The target is a NIPSNAP domain-containing protein from Sphingomonadaceae.

Target sequence: MAYFIYTEVTLKLGKMPEYAAMMRELAPYMARNGWTLIQALQPVTGDFSKLIHVWELAEFADVERGLAACATPEGQAILAPMADLVAAESITIMARTDYI

Starting minibinder: MEEKEIILPLSPDGKSRVVVTVEEDEDGDVDIDIKAFFDSDDFEYAEYVKVLSEVFRKYKEGADLFDLIPLR

Co-folded model of the target and the binder:
Amino acid sequence: MAYFIYTEVTLKLGKMPEYAAMMRELAPYMARNGWTLIQALQPVTGDFSKLIHVWELAEFADVERGLAACATPEGQAILAPMADLVAAESITIMARTDYI
Amino acid sequence: MEEKEIILPLSPDGKSRVVVTVEEDEDGDVDIDIKAFFDSDDFEYAEYVKVLSEVFRKYKEGADLFDLIPLR
Repeated sequence: MAYFIYTEVTLKLGKMPEYAAMMRELAPYMARNGWTLIQALQPVTGDFSKLIHVWELAEFADVERGLAACATPEGQAILAPMADLVAAESITIMARTDYI
Repeated sequence: MEEKEIILPLSPDGKSRVVVTVEEDEDGDVDIDIKAFFDSDDFEYAEYVKVLSEVFRKYKEGADLFDLIPLR
């Protein structure tokens, strides 16, 4: 059963270029560890500092697998800029509905 | 319906933190909402990863999420 991690990320002011650079390294790393970034969306209206990410996981155990990958020296090196770039984040675990 | 906010600090001053909202419906089903705030210079991303890992581990095990405590 596939699971999805839905996140809303609030960037610090002016940080989109640095955040995008970090994400270009982070997304492939996380994919090798069970978190595939399938949507990365920016509002056309509303709060343009807010981003939406949807990660696809093959099973619930991949939640901890990806978090463990973040805790490694390699993961921490990629994620080092995160505290300077992101002001807030929300996280929801979701499953696919059966109506599509 | 019962709802509780649990604040798990990520920094000594508490300005960086994870806020877990735990809600129990009439059927006894428990839901969680997770928000993180990174307002402190004295914040390490590794602490955030540890907190998230513990929250999701307890959720998977069916543990009582109303009893979450800081990992430190």

All structures and outcomes here are model predictions, and experiments might show otherwise.

## Mutant 1

Tyr48Trp+Arg57Ile ranked lower than the starting design, which remained the incumbent. On the binder's helix, Tyr48 had lain against target Glu89 and hydrogen-bonded to it. Tryptophan kept the bond but leaned onto target Ile91, while position 57 only grazed target Glu64 with either side chain. New contacts appeared elsewhere, including a salt bridge from binder Lys60 to Glu64, so the contacts do not readily explain the drop.

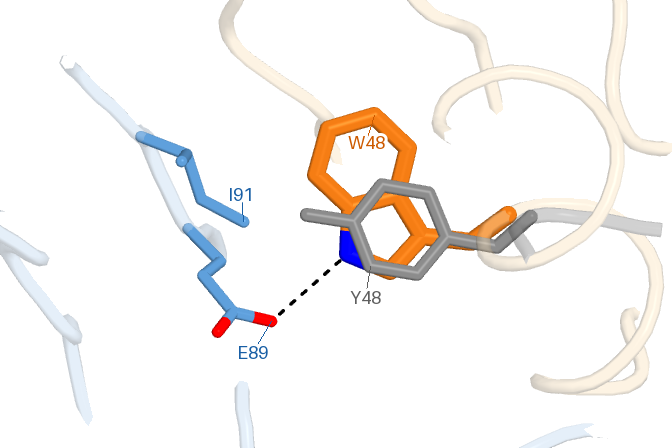
Tyr48Trp beside target Glu89 and Ile91, with the old side chain gray, the new one orange and target residues blue. The close-ups each come from a single predicted structure, whose polar contacts are dashed; the text counts only contacts that most of the models share.

## Mutant 2

Phe38Tyr+Tyr48Phe ranked far lower, and the complex could not be modelled reliably. Phe38, on the binder's third strand, had covered target Val86 and Ala87 and made a backbone hydrogen bond with the latter. The pair added a hydroxyl at this nonpolar spot and removed the one Tyr48 offered to target Glu89. Either change could have been responsible.

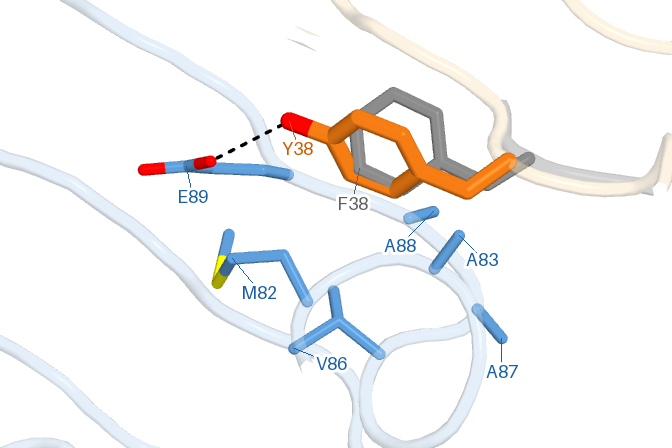
Phe38Tyr with target Met82, Ala83 and Val86 through Glu89.

## Mutant 3

On its own, Ala36Glu ranked far lower. Binder Ala36 had paired through its backbone with target Glu89, in the middle of the strand-to-strand junction. No dependable binding position emerged with glutamate, plausibly because it brought a negative charge into a sheltered site next to another acid.

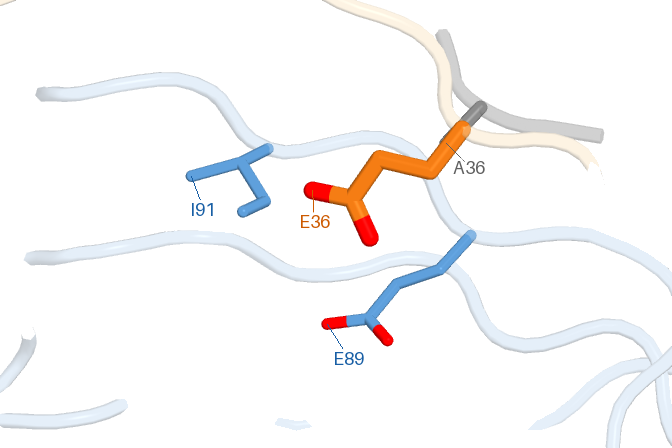
Ala36Glu near target Glu89 and Ile91.

## Mutant 4

Tyr45Trp+Lys60Arg ranked higher and became the incumbent. Near the start of the binder's helix, tryptophan kept tyrosine's contacts with target Leu79 and Met82 and extended to Ala83 and Val86. At the far end, arginine still lay against target Phe60, as lysine had, and also formed a salt bridge with target Glu64. Broader nonpolar coverage and charge pairing were both plausible gains, but neither substitution was tested alone.

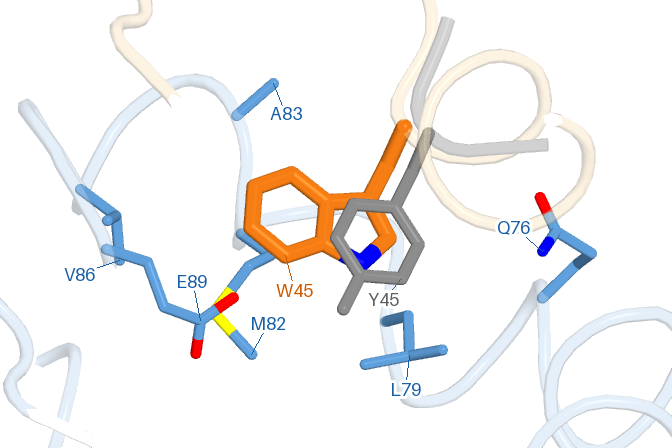
Tyr45Trp among target residues including Leu79, Met82, Ala83 and Val86.

## Mutant 5

Ala46Ile ranked higher again and was carried forward alongside Trp45 and Arg60. Alanine, on the binder's helix, had scarcely reached target Gln76, whereas isoleucine rested against both Gln76 and Ala71. The larger nonpolar side chain probably filled vacant space. The gain came even though binder Asp41 now sat near the like-charged target Asp84.

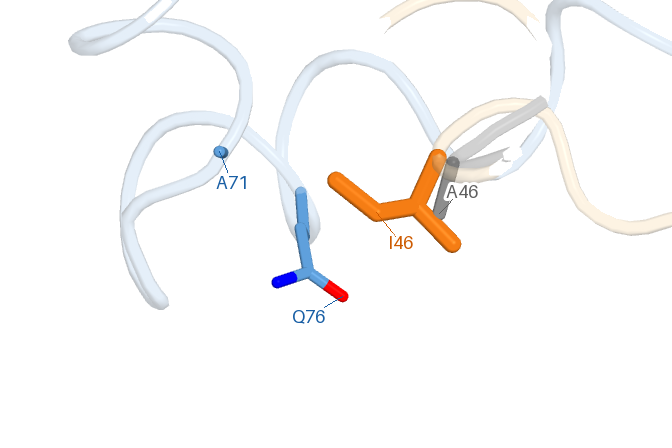
Ala46Ile with target Ala71 and Gln76.

## Mutant 6

With Tyr48Phe+Phe56Leu, the design ranked lower than the new incumbent. Binder Phe48 could not hydrogen-bond to target Glu89 and shifted toward target Ile91. Binder Phe56 had spanned target Val63, Ile91 and Ile93, but leucine did not reach Ile91. Binder Val49 and Leu52 also lost hydrophobic contacts. Both the missing bond and the looser core may have contributed.

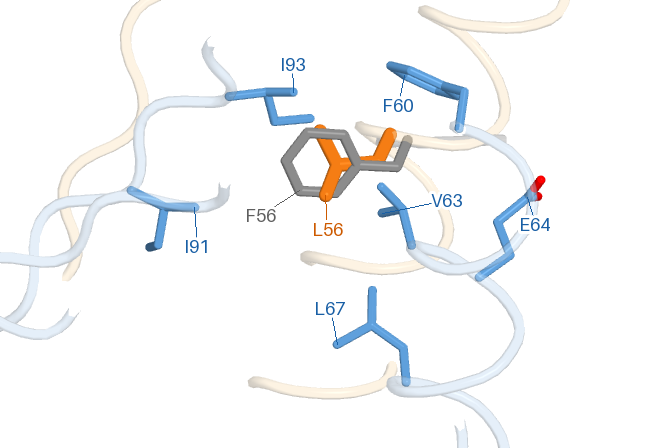
Phe56Leu amid target residues including Val63, Leu67, Ile91 and Ile93.

## Mutant 7

Phe56His alone also ranked lower. Like leucine, histidine touched target Val63 and Ile93 but fell short of Ile91. This hydrophobic patch, where a target helix meets a strand, seemed better served by a full phenyl ring than by a smaller, more polar one.

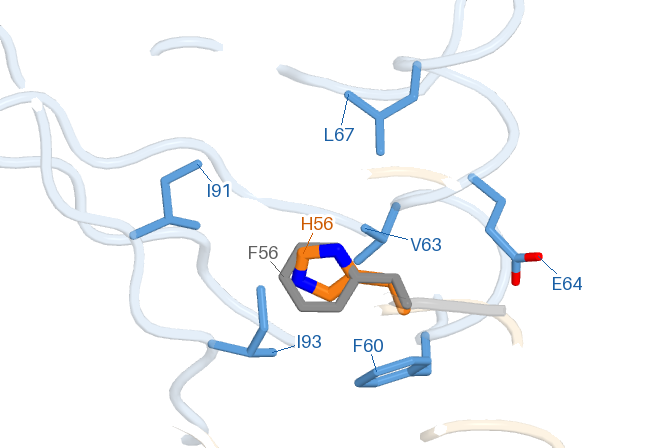
Phe56His and its target surroundings, including Val63, Ile91 and Ile93.

## Mutant 8

Ile46Leu+Ser53Arg ranked level with the incumbent and was not kept. Leucine reproduced isoleucine's contacts with target Ala71 and Gln76. Further along the binder's helix, Ser53 had only brushed target Glu64 and Leu67, while arginine lay against Leu67 and Ala68. However, binder Val49 lost Leu67 and binder Arg60 lost target Phe60, so gains and losses may have cancelled.

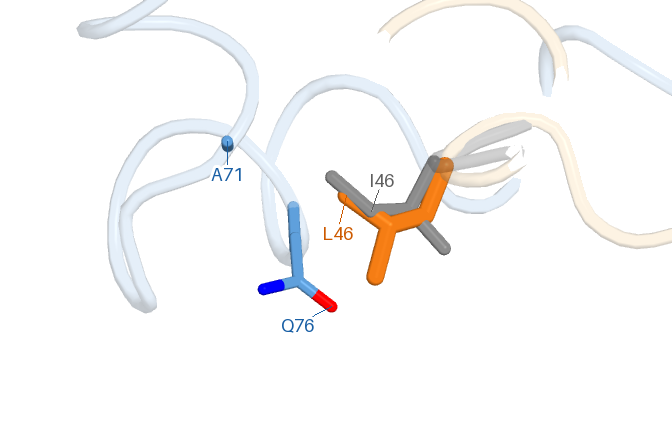
Ile46Leu next to target Ala71 and Gln76.

## Mutant 9

Val49Ile left the ranking essentially unchanged, and valine stayed. Both side chains reached from the binder's helix to target Leu67 and Cys70. The extra carbon was apparently tolerated but found no new partner.

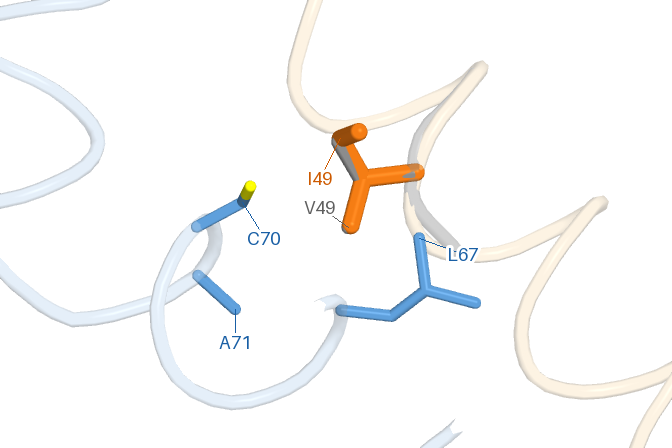
Val49Ile facing target Leu67, Cys70 and Ala71.

## Mutant 10

Phe37Ile+Phe38Lys ranked far lower, with no trustworthy model of the complex. In the incumbent, binder Phe37 only skimmed target Ala87 and Ala88, while Phe38 sat firmly against Val86, Ala87 and Ala88. Putting a charge in place of that ring was the likelier cause, although the pair could not establish it.

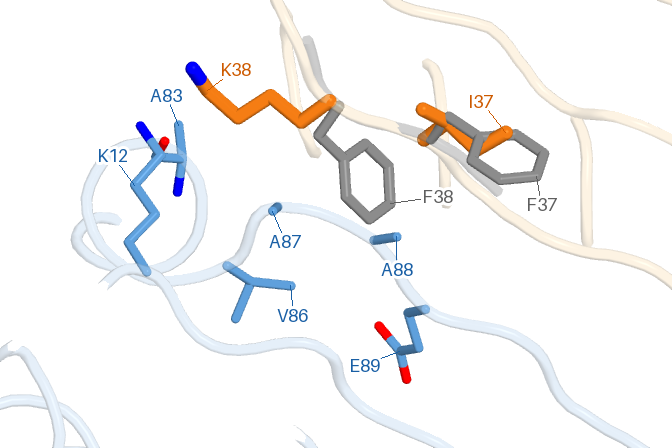
Phe37Ile+Phe38Lys with target Lys12, Ala83 and Val86 through Glu89.

## Mutant 11

Ala36Glu+Tyr59Phe likewise ranked far lower. The binder again had no reliable placement, so the effect of removing the hydroxyl from Tyr59, which had rested on target Phe60, could not be read. Glutamate opposite target Glu89 had been enough to cause this in mutant 3, and the substitutions adopted since did not rescue it.

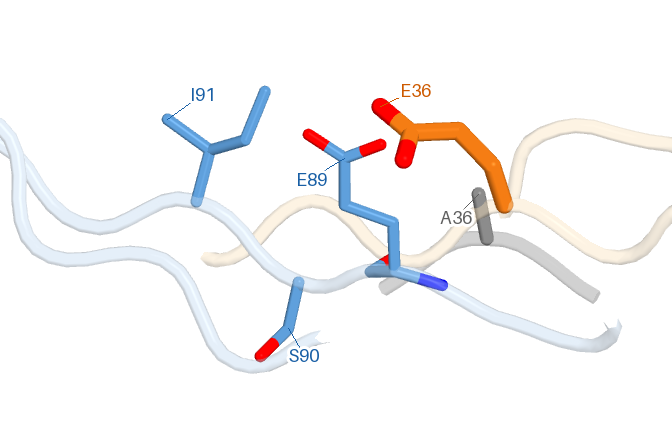
Ala36Glu across from target Glu89, Ser90 and Ile91.

## Mutant 12

Ile34Thr+Phe56His ranked far lower, a steeper fall than for Phe56His alone. Threonine preserved the binder strand's backbone hydrogen bond with target Ile91, while His56 again missed that residue's side chain. Binder Asp33 gained a hydrogen bond to target Thr92, but binder Phe43 left target Ala83. The comparison suggested an added cost from Thr34, perhaps because isoleucine supported the hydrophobic core behind the strand.

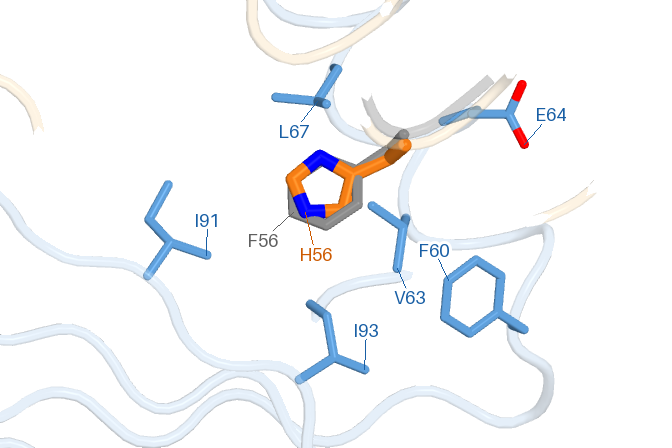
Phe56His with nearby target residues including Phe60, Val63, Ile91 and Ile93.

## Mutant 13

The combination Ala36Leu+Phe38Ile ranked lower. Both binder positions kept their backbone hydrogen bonds, and leucine added side-chain contact with target Glu89. Isoleucine held target Val86 and Ala87 but gave up Ala88. The cost could not be assigned to either substitution. Still, leucine's accommodation at position 36 suggested that glutamate's difficulty there was charge more than size.

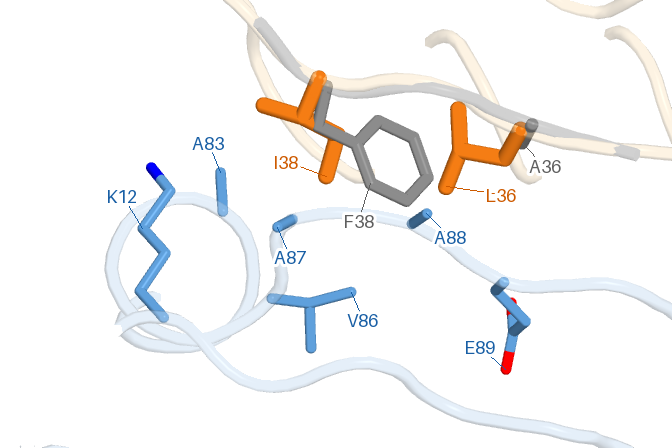
Ala36Leu+Phe38Ile with target Lys12, Ala83 and Val86 through Glu89.

## Mutant 14

Phe43Leu+Ile46Gln ranked far lower. In the loop before the binder's helix, leucine maintained phenylalanine's contact with target Ala83. Glutamine, however, made only glancing contact with target Ala71 and Gln76, and binder Tyr48 no longer lay against target Glu89. This fitted a preference for nonpolar bulk at position 46, though losing the loop's aromatic ring may also have mattered.

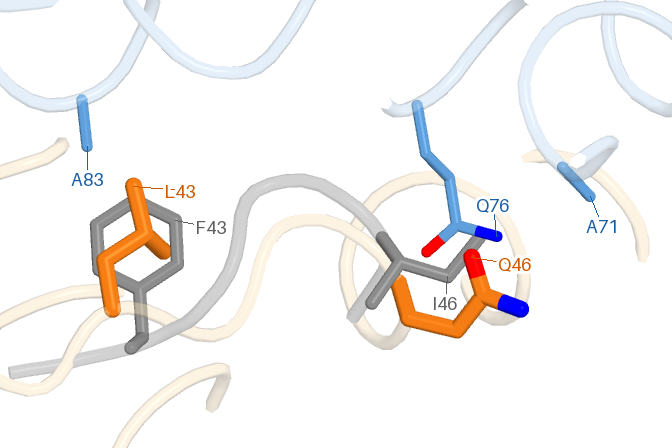
Phe43Leu+Ile46Gln near target Ala71, Gln76 and Ala83.

## Mutant 15

Tyr48Ala+Arg60Gln ranked far lower and gave no credible bound arrangement. Alanine removed the ring and hydroxyl that had met target Glu89, and glutamine removed the charge that had paired with target Glu64. With both polar anchors on the binder's helix gone together, their separate importance remained unknown.

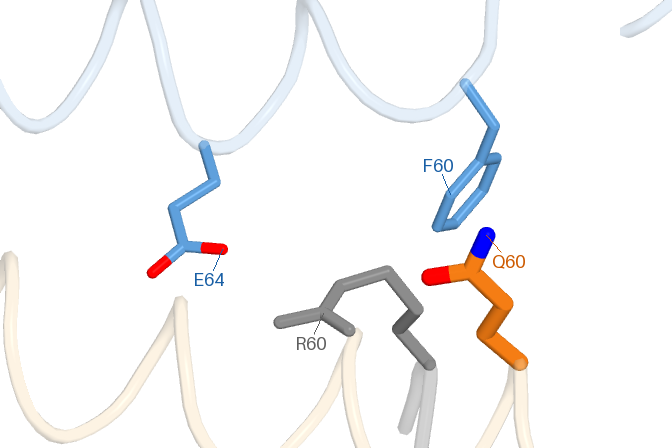
Arg60Gln beside target Phe60 and Glu64.

## Mutant 16

Tyr59Glu+Arg60Trp also ranked far lower. Binder Tyr59 had leaned on target Phe60, whereas glutamate found no lasting partner. Tryptophan kept contact with that ring but could not replace arginine's salt bridge to target Glu64. Together they made this end of the helix more negative near an acidic residue, which probably added to the cost.

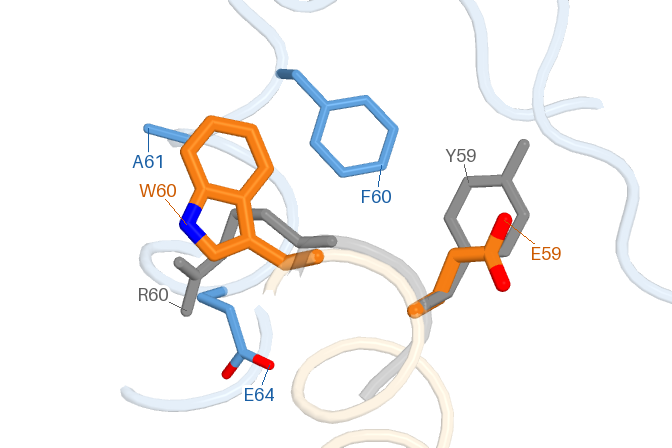
Tyr59Glu+Arg60Trp with target Phe60, Ala61 and Glu64.

## Mutant 17

The single substitution Phe38Thr ranked far lower. Threonine touched only target Ala87, losing Val86, Ala88 and the backbone hydrogen bond. Nearby, binder Phe43 lost target Ala83 and binder Trp45 lost target Leu79. The phenyl ring therefore seemed to steady both the end of the strand pairing and the aromatic residues around it.

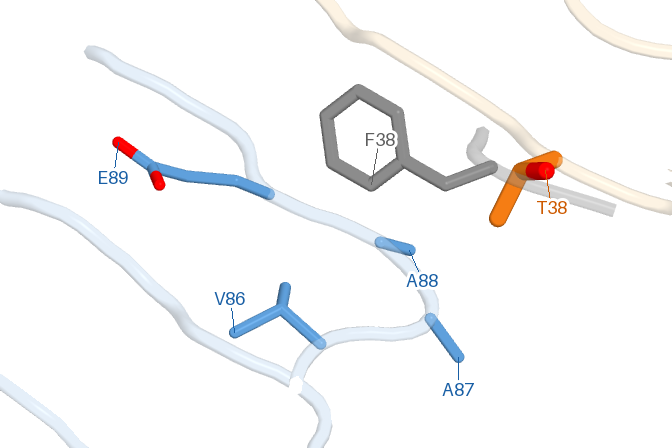
Phe38Thr alongside target Val86 through Glu89.

## Mutant 18

Lys35Trp ranked about even with the incumbent, which was retained. On the binder's pairing strand, lysine had made only faint contact with target Glu89 and Ser90, and tryptophan settled against both. Covering these polar residues brought no net benefit, perhaps because the position faced away from the hydrophobic core.

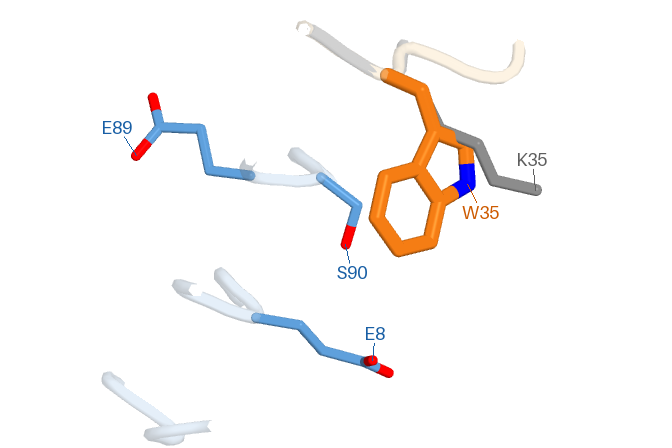
Lys35Trp near target Glu8, Glu89 and Ser90.

## Mutant 19

Phe38Trp ranked far lower. Tryptophan kept the backbone hydrogen bond and the contacts with target Val86 and Ala87, but not Ala88. Binder Trp45 came away from target Ala83, and binder Tyr48 no longer rested on target Glu89. The larger ring probably crowded its neighbors. Since smaller residues had also fared poorly, the site appeared to select for phenylalanine's shape.

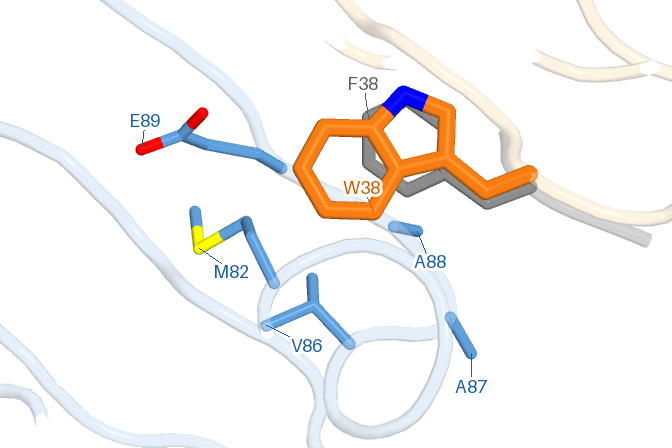
Phe38Trp with target Met82 and Val86 through Glu89.

## What the predictions favor

The best design was mutant 5, carrying Tyr45Trp+Ala46Ile+Lys60Arg. It ranked far higher than the start, and its interface was predicted with confidence.

Final sequence: MEEKEIILPLSPDGKSRVVVTVEEDEDGDVDIDIKAFFDSDDFEWIEYVKVLSEVFRKYREGADLFDLIPLR

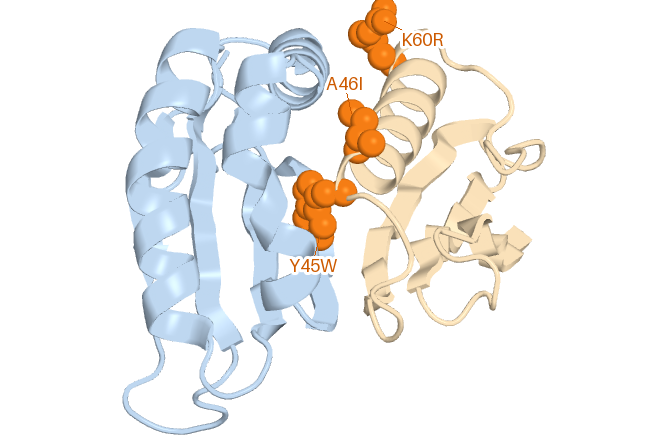
The final complex, with the target pale blue, the binder pale orange and the side chains that differ from the start as orange spheres.

The predictions favor a binder strand whose positions 34, 36 and 38 pair through the backbone with target Ile91, Glu89 and Ala87. Position 38 was especially sensitive, and every mutant that replaced its phenylalanine ranked lower. Glutamate at 36 should be avoided, and threonine at 34 was also suspect.

Along the binder's helix, they favor well-fitted nonpolar side chains: Trp45 over target Leu79, Met82 and Ala83, isoleucine or probably leucine at 46 against Ala71 and Gln76, and valine or isoleucine at 49 against Leu67 and Cys70. Leu52, never varied, met target Leu67 and Ile91, and Phe56 bridged Val63, Ile91 and Ile93 better than the smaller residues tried.

Tyr48 hydrogen-bonding to target Glu89, Arg60 pairing with target Glu64, Tyr59 on target Phe60 and the loop's Phe43 on target Ala83 are worth keeping, although they were varied only in combinations. Added bulk paid off where it appeared to fill a gap, as at 46. It brought no predicted gain at 35 or 49 and was costly at 38.